User: The target is bacterial 4-carboxymuconolactone decarboxylase.

Target sequence: MTVKQTAGRDNLGKLAPQFAALNDDVLFGEVWARESTLSLHDRSMITIACLMTSGDFPQLKAHFKMGKDHGISKDEAVEIVTHLAFYAGWPKAWSAMALIKEVYGE

Starting antibody Fv, numbered sequentially along each chain: VH: EVQLVESGGGLVKPGGSLKLSCTASGFTFKEHFMSWVRQTPEKRLEWVAFISTGGTKTYYPDTVKGRFTISRDNAENTLYLQMSSLKSEDTAIYYCARIRFGAFDYWGLGTTLTVSS VL: DIQMTQSPSSLSASLGGRVTITCKASQDIYNSLAWYQHKPGKGPRLLIHYASKLQPGIPSRFSGSGSGRDYSFSISNLEPEDVATYYCLQDLYDYSFGAGTKLELK

Modelled complex:
């Protein structure tokens, strides 16, 4: 059972324990925890926008999964990518649509 | 400055129910993960429950899962622990604790639950 | 389940002396370890988090070290106020405490 985000420690705990702790305990444990200021849903939307724009597709896939858990519907995810295609570019939008298919299904 | 004040402890028979409360002051309660931790008569500390800032995620050890429910009222700066199907093994001092940077950085003074026939 | 083995269970030391308490985890915990002081009638007090980081307001005579599975906590220049029970806590995936060490003065 896991009571907090552990992706940092699971993947990098041996190599980079301080980086992993900052990821799990500060990013997710303090910044993401301030839900009353900005909801988990909205935090996921802006994180998806950032990751699609930078082209960080492995992290984008993880954040589509997290966004689904935070209440981003398939239609919203498609609309986010459609909107961003005109700002971040069509090749990145095509790649992001493929990730939506993997996470939400066809 | 940070203060956590537990209440609602008492004597209960096995199988009974009880709800603990914890009032918070001196910090922005709604921005912090919270927990309940208990100290058994043998002086062991045991984590009991976890709740996220918005109350959307809750976690429990297997020893209390299904019997205990953690909840919060952010408007009243209050944390709760609803306990049911109480066992003698649940006898303990129950502490309200704030979580920061992964650890329990502030604790209350505790409230005592005794479960006996 | 991560088990924490804390030793010794009790110890006695002289004023001005130094004591060391150890905790061993059943697996690597990547410095996800805290040390607490607990006095009767009070709540536990966080002394150290992330294995070695001293909390604000805690005297520098308290220290922590270790990595992997093996962690140590030391008090130098012992004072009467240090009479207490001390606990380690792992906070990697969930929470489990060591059994505690009762410190007494000779």
């Amino acid at each position: 059972m896991t009571v907090k985000q552990t992706a940092g420690r699971d993947n990098l705990g041996k190599l980079a324990p301080q980086f992993a702790a900052l990821n799990d305990d500060v990013l997710f444990g303090e910044v993401w925890a301030r839900e009353s200021t900005l909801s988990l849903h909205d935090r996921s939307m802006i994180t998806i926008a950032c990751l699609m724009t930078s082209g960080d597709f492995p992290q984008l896939k993880a954040h589509f999964k997290m966004g689904k858990d935070h209440g981003i519907s398939k239609d919203e995810a498609v609309e986010i990518v459609t909107h961003l295609a005109f700002y971040a570019g069509w090749p990145k939008a095509w790649s992001a649509m493929a990730l939506i298919k993997e996470v939400y299904g066809e | 400055e940070v203060q956590l004040v537990e209440s609602g402890g008492g004597l209960v028979k096995p199988g009974g129910s009880l709800k603990l409360s914890c009032t918070a002051s001196g910090f922005t309660f709604k921005e912090h993960f919270m927990s309940w931790v208990r100290q058994t008569p043998e002086k062991r500390l045991e984590w009991v429950a976890f709740i996220s800032t918005g109350g959307t995620k809750t976690y429990y050890p297997d020893t209390v899962k299904g019997r205990f429910t953690i909840s919060r009222d952010n408007a009243e700066n209050t944390l709760y622990l609803q306990m049911s199907s109480l066992k003698s093994e649940d006898t303990a001092i129950y502490y309200c604790a704030r979580i920061r940077f992964g650890a329990f950085d502030y604790w209350g003074l505790g409230t005592t639950l005794t479960v006996s026939s | 389940d991560i088990q924490m083995t804390q030793s010794p269970s009790s110890l006695s030391a002289s004023l001005g002396g130094r004591v060391t308490i150890t905790c061993k985890a059943s697996q690597d915990i990547y410095n996800s370890l805290a040390w607490y002081q607990h006095k009767p009638g009070k709540g536990p007090r966080l002394l150290i988090h992330y294995a070695s980081k001293l909390q604000p307001g805690i005297p520098s005579r308290f220290s922590g070290s270790g990595s992997g599975r093996d962690y140590s906590f030391s008090i130098s220049n012992l004072e009467p106020e240090d009479v207490a029970t001390y606990y380690c806590l792992q906070d990697l995936y969930d929470y489990s405490f060591g059994a505690g060490t009762k410190l007494e003065l000779k």

Reply: All structures and binding outcomes here are computed, not measured.

User: For the first step, heavy R100F with light D94Q: good idea or bad idea for binding?

Reply: Bad idea; predicted binding drops, so the start remains the incumbent. Heavy R100 forms a salt bridge with target E30, while light D94 only grazes target M1 and V3. The variant has no reliable pose. Losing the charge pair is a plausible cause, but the two swaps can't be separated.

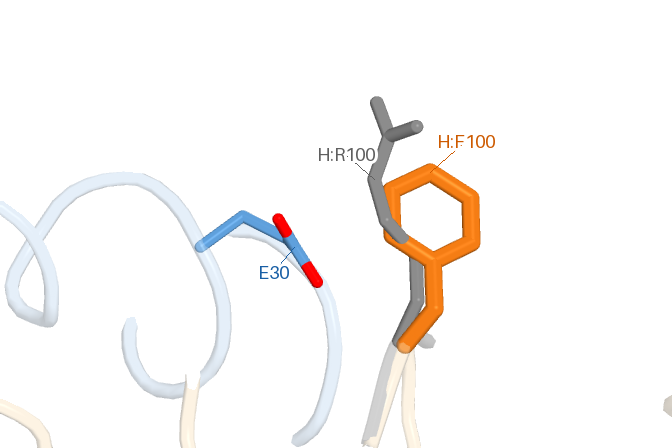
Heavy R100F near target E30, overlaid on the earlier design's pose, with the old side chain gray, the new one orange and target residues blue. Each close-up shows one of several predicted models, with close polar atoms joined by dashes; only those that persist from model to model count as bonds in the text.

User: Does heavy F50Y improve binding, or is it a liability?

Reply: It's a predicted liability and is dropped. Heavy F50 rests against target V3. A hydroxyl may be unwelcome in that nonpolar contact, though the variant's pose is too uncertain to tell.

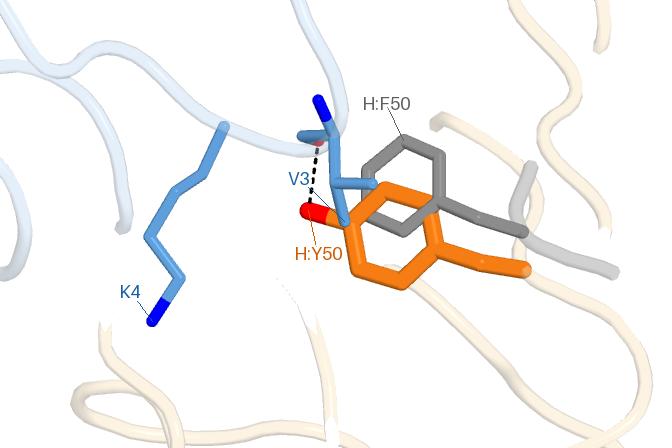
Heavy F50Y beside target V3 and K4.

User: Might heavy E31N with light Y93R be expected to bind more poorly?

Reply: No; it should bind better, and it becomes the incumbent. Heavy N31 still lies against target R34 and adds a hydrogen bond to S36. Light R93 keeps the backbone pairing with target V3, gives up packing on T6, and replaces a hydrogen bond to D10 with a salt bridge. Either swap could be responsible.

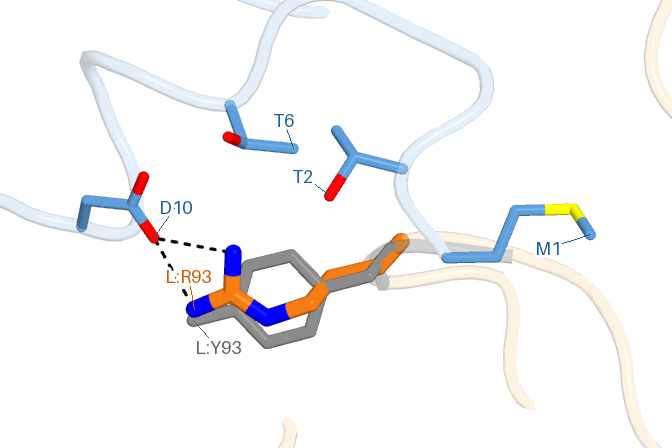
Light Y93R with target M1, T2, T6 and D10.

User: Rank light L92Y against the incumbent: which binds more strongly?

Reply: The variant is predicted to be stronger and takes over. Leucine packs only against target R9; tyrosine also reaches T6 and hydrogen-bonds to D10. Light D91 gains a salt bridge to target K4 too. A ring tipped with a hydroxyl seems well suited to this polar patch.

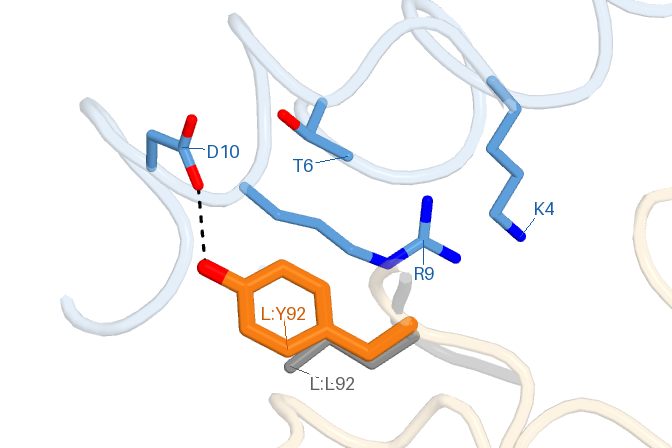
Light L92Y among target K4, T6, R9 and D10.

User: How does light S32Y stack up against the incumbent?

Reply: Behind it in the predictions, so serine stays. The tyrosine trades serine's hydrogen bond to target R9 for packing on R9 and D25 and a hydrogen bond to D25. Some contacts appear elsewhere, but light Y50 loses target Q18 and light Y30 loses R9. The bulky ring probably unsettles its neighbors.

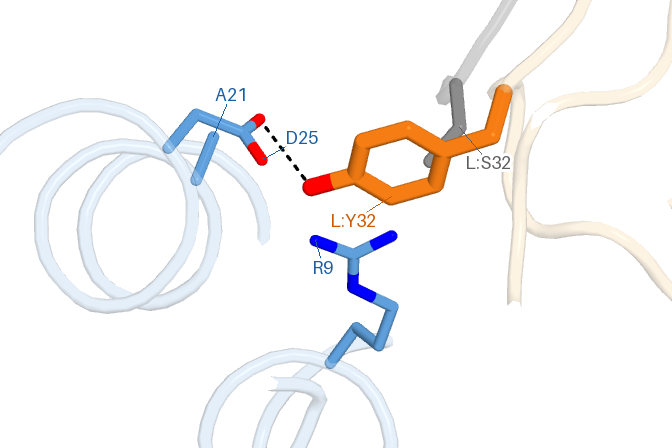
Light S32Y near target R9, A21 and D25.

User: Is heavy G54V likely to strengthen binding?

Reply: Yes, it's predicted to, making this the new incumbent. Glycine hardly reaches target E35, whereas valine nestles against E35 and S36, and heavy T56 gains a hydrogen bond to E35. The side chain apparently fills unused space beside this target loop.

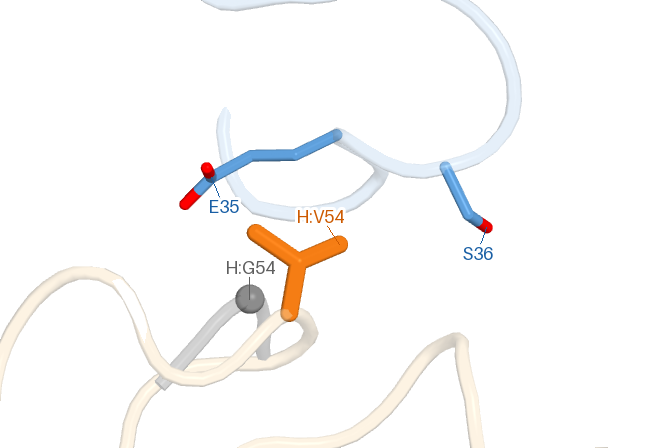
Heavy G54V beside target E35 and S36.

User: Light Y30P: good idea or bad idea?

Reply: Neither, really. Predicted binding holds steady, and the incumbent stays. Proline retains tyrosine's packing on target R9 and G13 but misses K14. Hydrogen bonds from heavy T56 to target E35 and light Y50 to target Q18 also disappear, at no evident net cost.

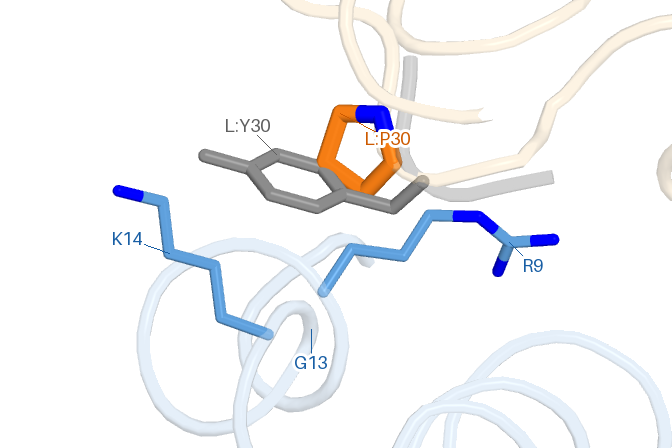
Light Y30P with target R9, G13 and K14.

User: Does light Y30E help, or is it a liability?

Reply: It's a liability in the model and isn't kept. Of tyrosine's target partners R9, G13 and K14, glutamate touches only G13, pairing with neither positive residue. The salt bridge from light D91 to target K4 is among the other losses. Since proline is tolerated, packing seems more useful here than negative charge.

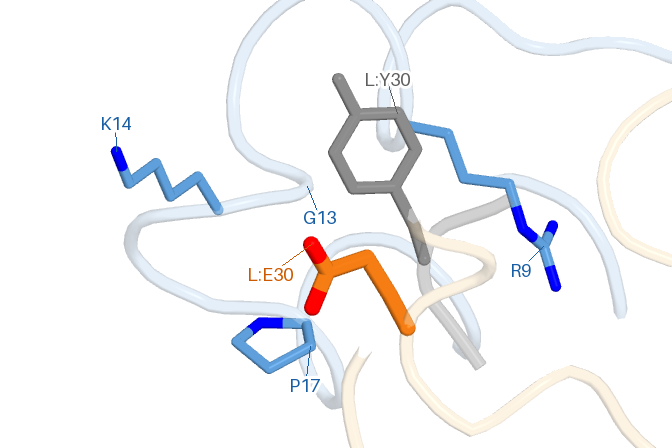
Light Y30E near target R9, G13, K14 and P17.

User: Might heavy F33Y with light D91N bind more poorly?

Reply: No; computed binding is similar, and the incumbent holds. Either ring at heavy 33 sits on target G29 and A33. Light N91 preserves the backbone hydrogen bond to target K4 but loses the salt bridge. That bridge may be dispensable, unless the two swaps offset each other.

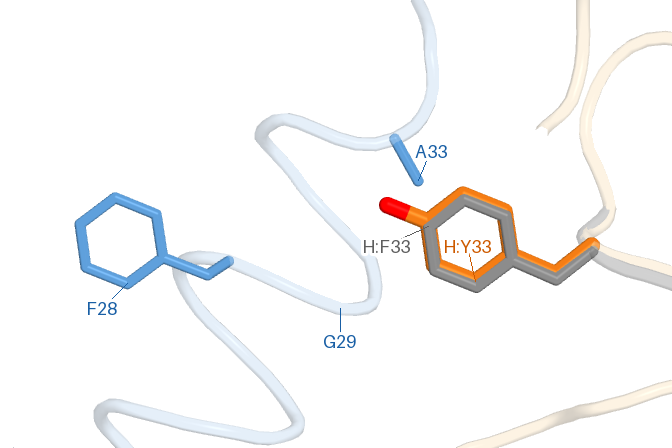
Heavy F33Y beside target F28, G29 and A33.

User: Which binds more strongly, heavy N31E/K57M or the incumbent?

Reply: The incumbent is predicted to, so it stays. The restored glutamate lies against target R34 just as asparagine does, with no salt bridge. Heavy 57 merely brushes the target, at H70 as lysine and E35 as methionine. These contacts don't explain the decline.

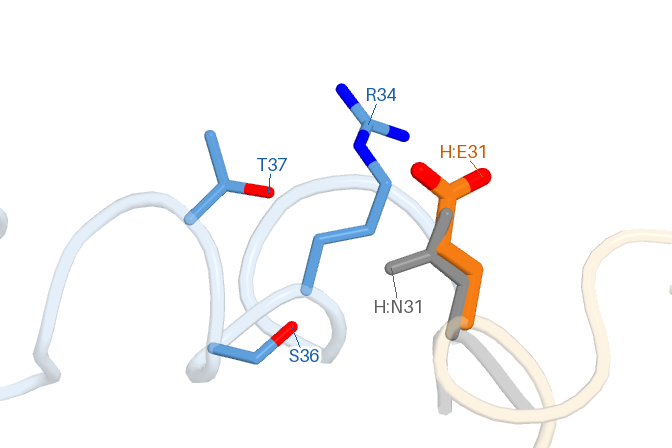
Heavy N31E with target R34, S36 and T37.

User: How does heavy T56S with light S32A stack up?

Reply: It's predicted to come out ahead and becomes the incumbent. Heavy S56 keeps threonine's hydrogen bond to target E35, while light A32 packs against target R9 instead of hydrogen-bonding to it. The gain comes although light D91 now sits near the like-charged target D25 and heavy N31 slips off R34. Neither swap can take sole credit.

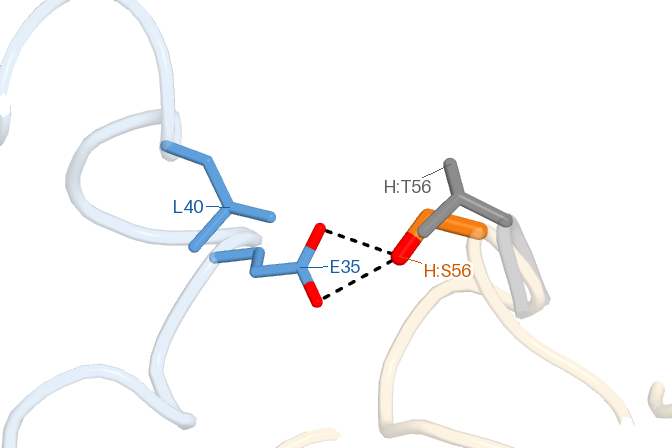
Heavy T56S near target E35 and L40.

User: Is light Y92L likely to strengthen binding?

Reply: No, predicted binding is far weaker, so tyrosine stays. Leucine still meets target R9 but cannot hydrogen-bond to D10, and light A32 loses its R9 contact. Together with the earlier forward swap, this suggests that tyrosine anchors the patch.

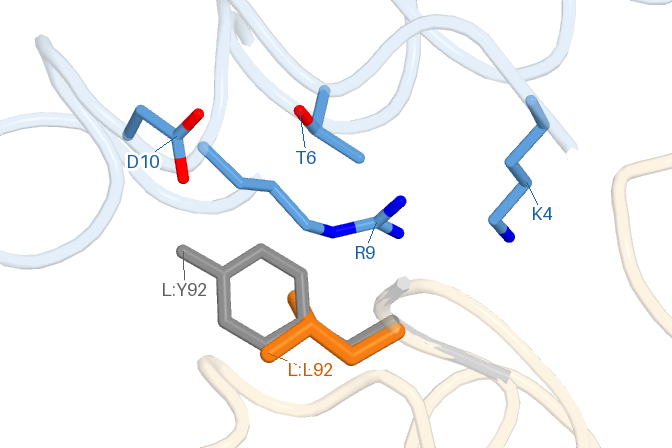
Light Y92L among target K4, T6, R9 and D10.

User: Heavy K57D/Y59W: good idea or bad idea?

Reply: Bad idea; predicted binding falls sharply, and both are discarded. Heavy 57 has no lasting target contact in either form. Heavy Y59 covers target M1 and V3, but tryptophan holds only V3. Heavy S56 also loses target E35, and heavy F33 loses G29. The larger ring may shift the fit, though the charge reversal could matter too.

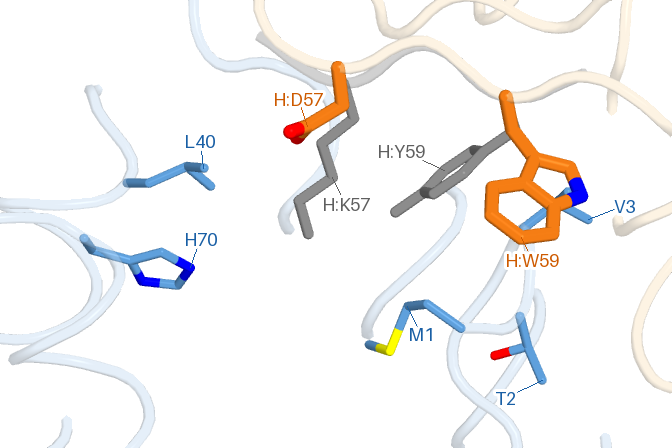
Heavy K57D/Y59W with target M1, T2, V3, L40 and H70.

User: Is light A32G an improvement or a liability?

Reply: A predicted liability, so alanine remains. Without the methyl group, contact with target R9 nearly vanishes, and light D91 loses its salt bridge to target K4. Given tyrosine's result too, this position seems to favor a small side chain over a large one or none.

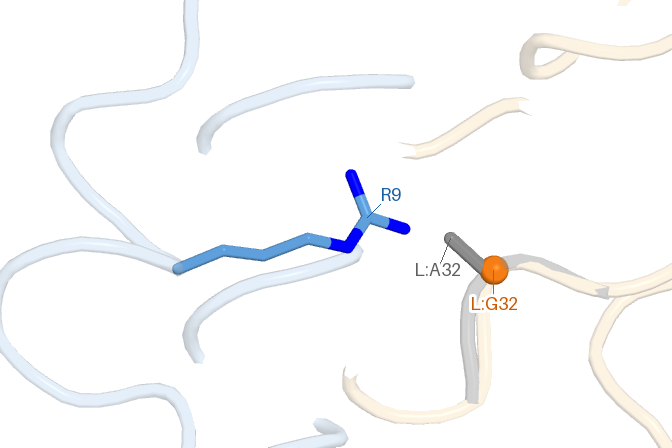
Light A32G beside target R9.

User: Might heavy N31P be expected to bind more poorly?

Reply: Yes, poorer binding is expected, and the incumbent stands. Asparagine now only skims target R34 and S36, while proline packs against R34. The contacts don't account for the loss; proline may strain the antibody loop.

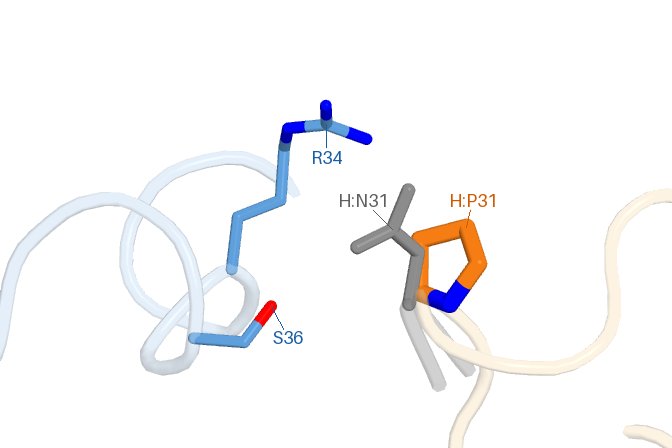
Heavy N31P near target R34 and S36.

User: Which design is best overall?

Reply: The one carrying heavy E31N/G54V/T56S and light S32A/L92Y/Y93R. It is predicted to bind far better than the start, with a confidently modelled interface.

Final sequence: VH: EVQLVESGGGLVKPGGSLKLSCTASGFTFKNHFMSWVRQTPEKRLEWVAFISTVGSKTYYPDTVKGRFTISRDNAENTLYLQMSSLKSEDTAIYYCARIRFGAFDYWGLGTTLTVSS VL: DIQMTQSPSSLSASLGGRVTITCKASQDIYNALAWYQHKPGKGPRLLIHYASKLQPGIPSRFSGSGSGRDYSFSISNLEPEDVATYYCLQDYRDYSFGAGTKLELK

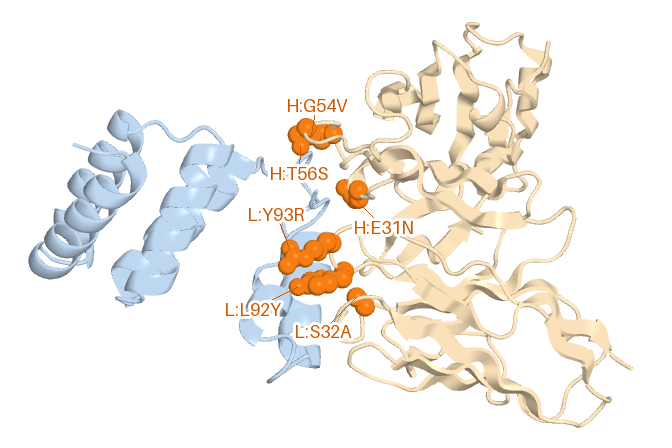
The final complex, with the target pale blue, the binder pale orange and side chains that differ from the start as orange spheres.

User: What does this target want from a binder?

Reply: Around target R9 and D10, the predictions favor tyrosine at light 92 most clearly, a small residue such as alanine at light 32, and tyrosine or proline at light 30. Arginine at light 93 pairs with D10, though its benefit is never isolated.

At target E35 and S36, they favor a compact nonpolar side chain at heavy 54, with a hydroxyl at heavy 56. The modelled interface also rests on heavy R100 and F101 at target E30, and on aromatics: heavy W47, heavy Y59 and light Y95 around target V3, heavy F33 on G29 and A33, and light Y50 on Q18 and A21.

The predictions disfavor tyrosine or glycine at light 32, glutamate at light 30, leucine at light 92, proline at heavy 31 and tyrosine at heavy 50. Heavy R100F, N31E and Y59W are suspect too, but each loses only in company with another swap.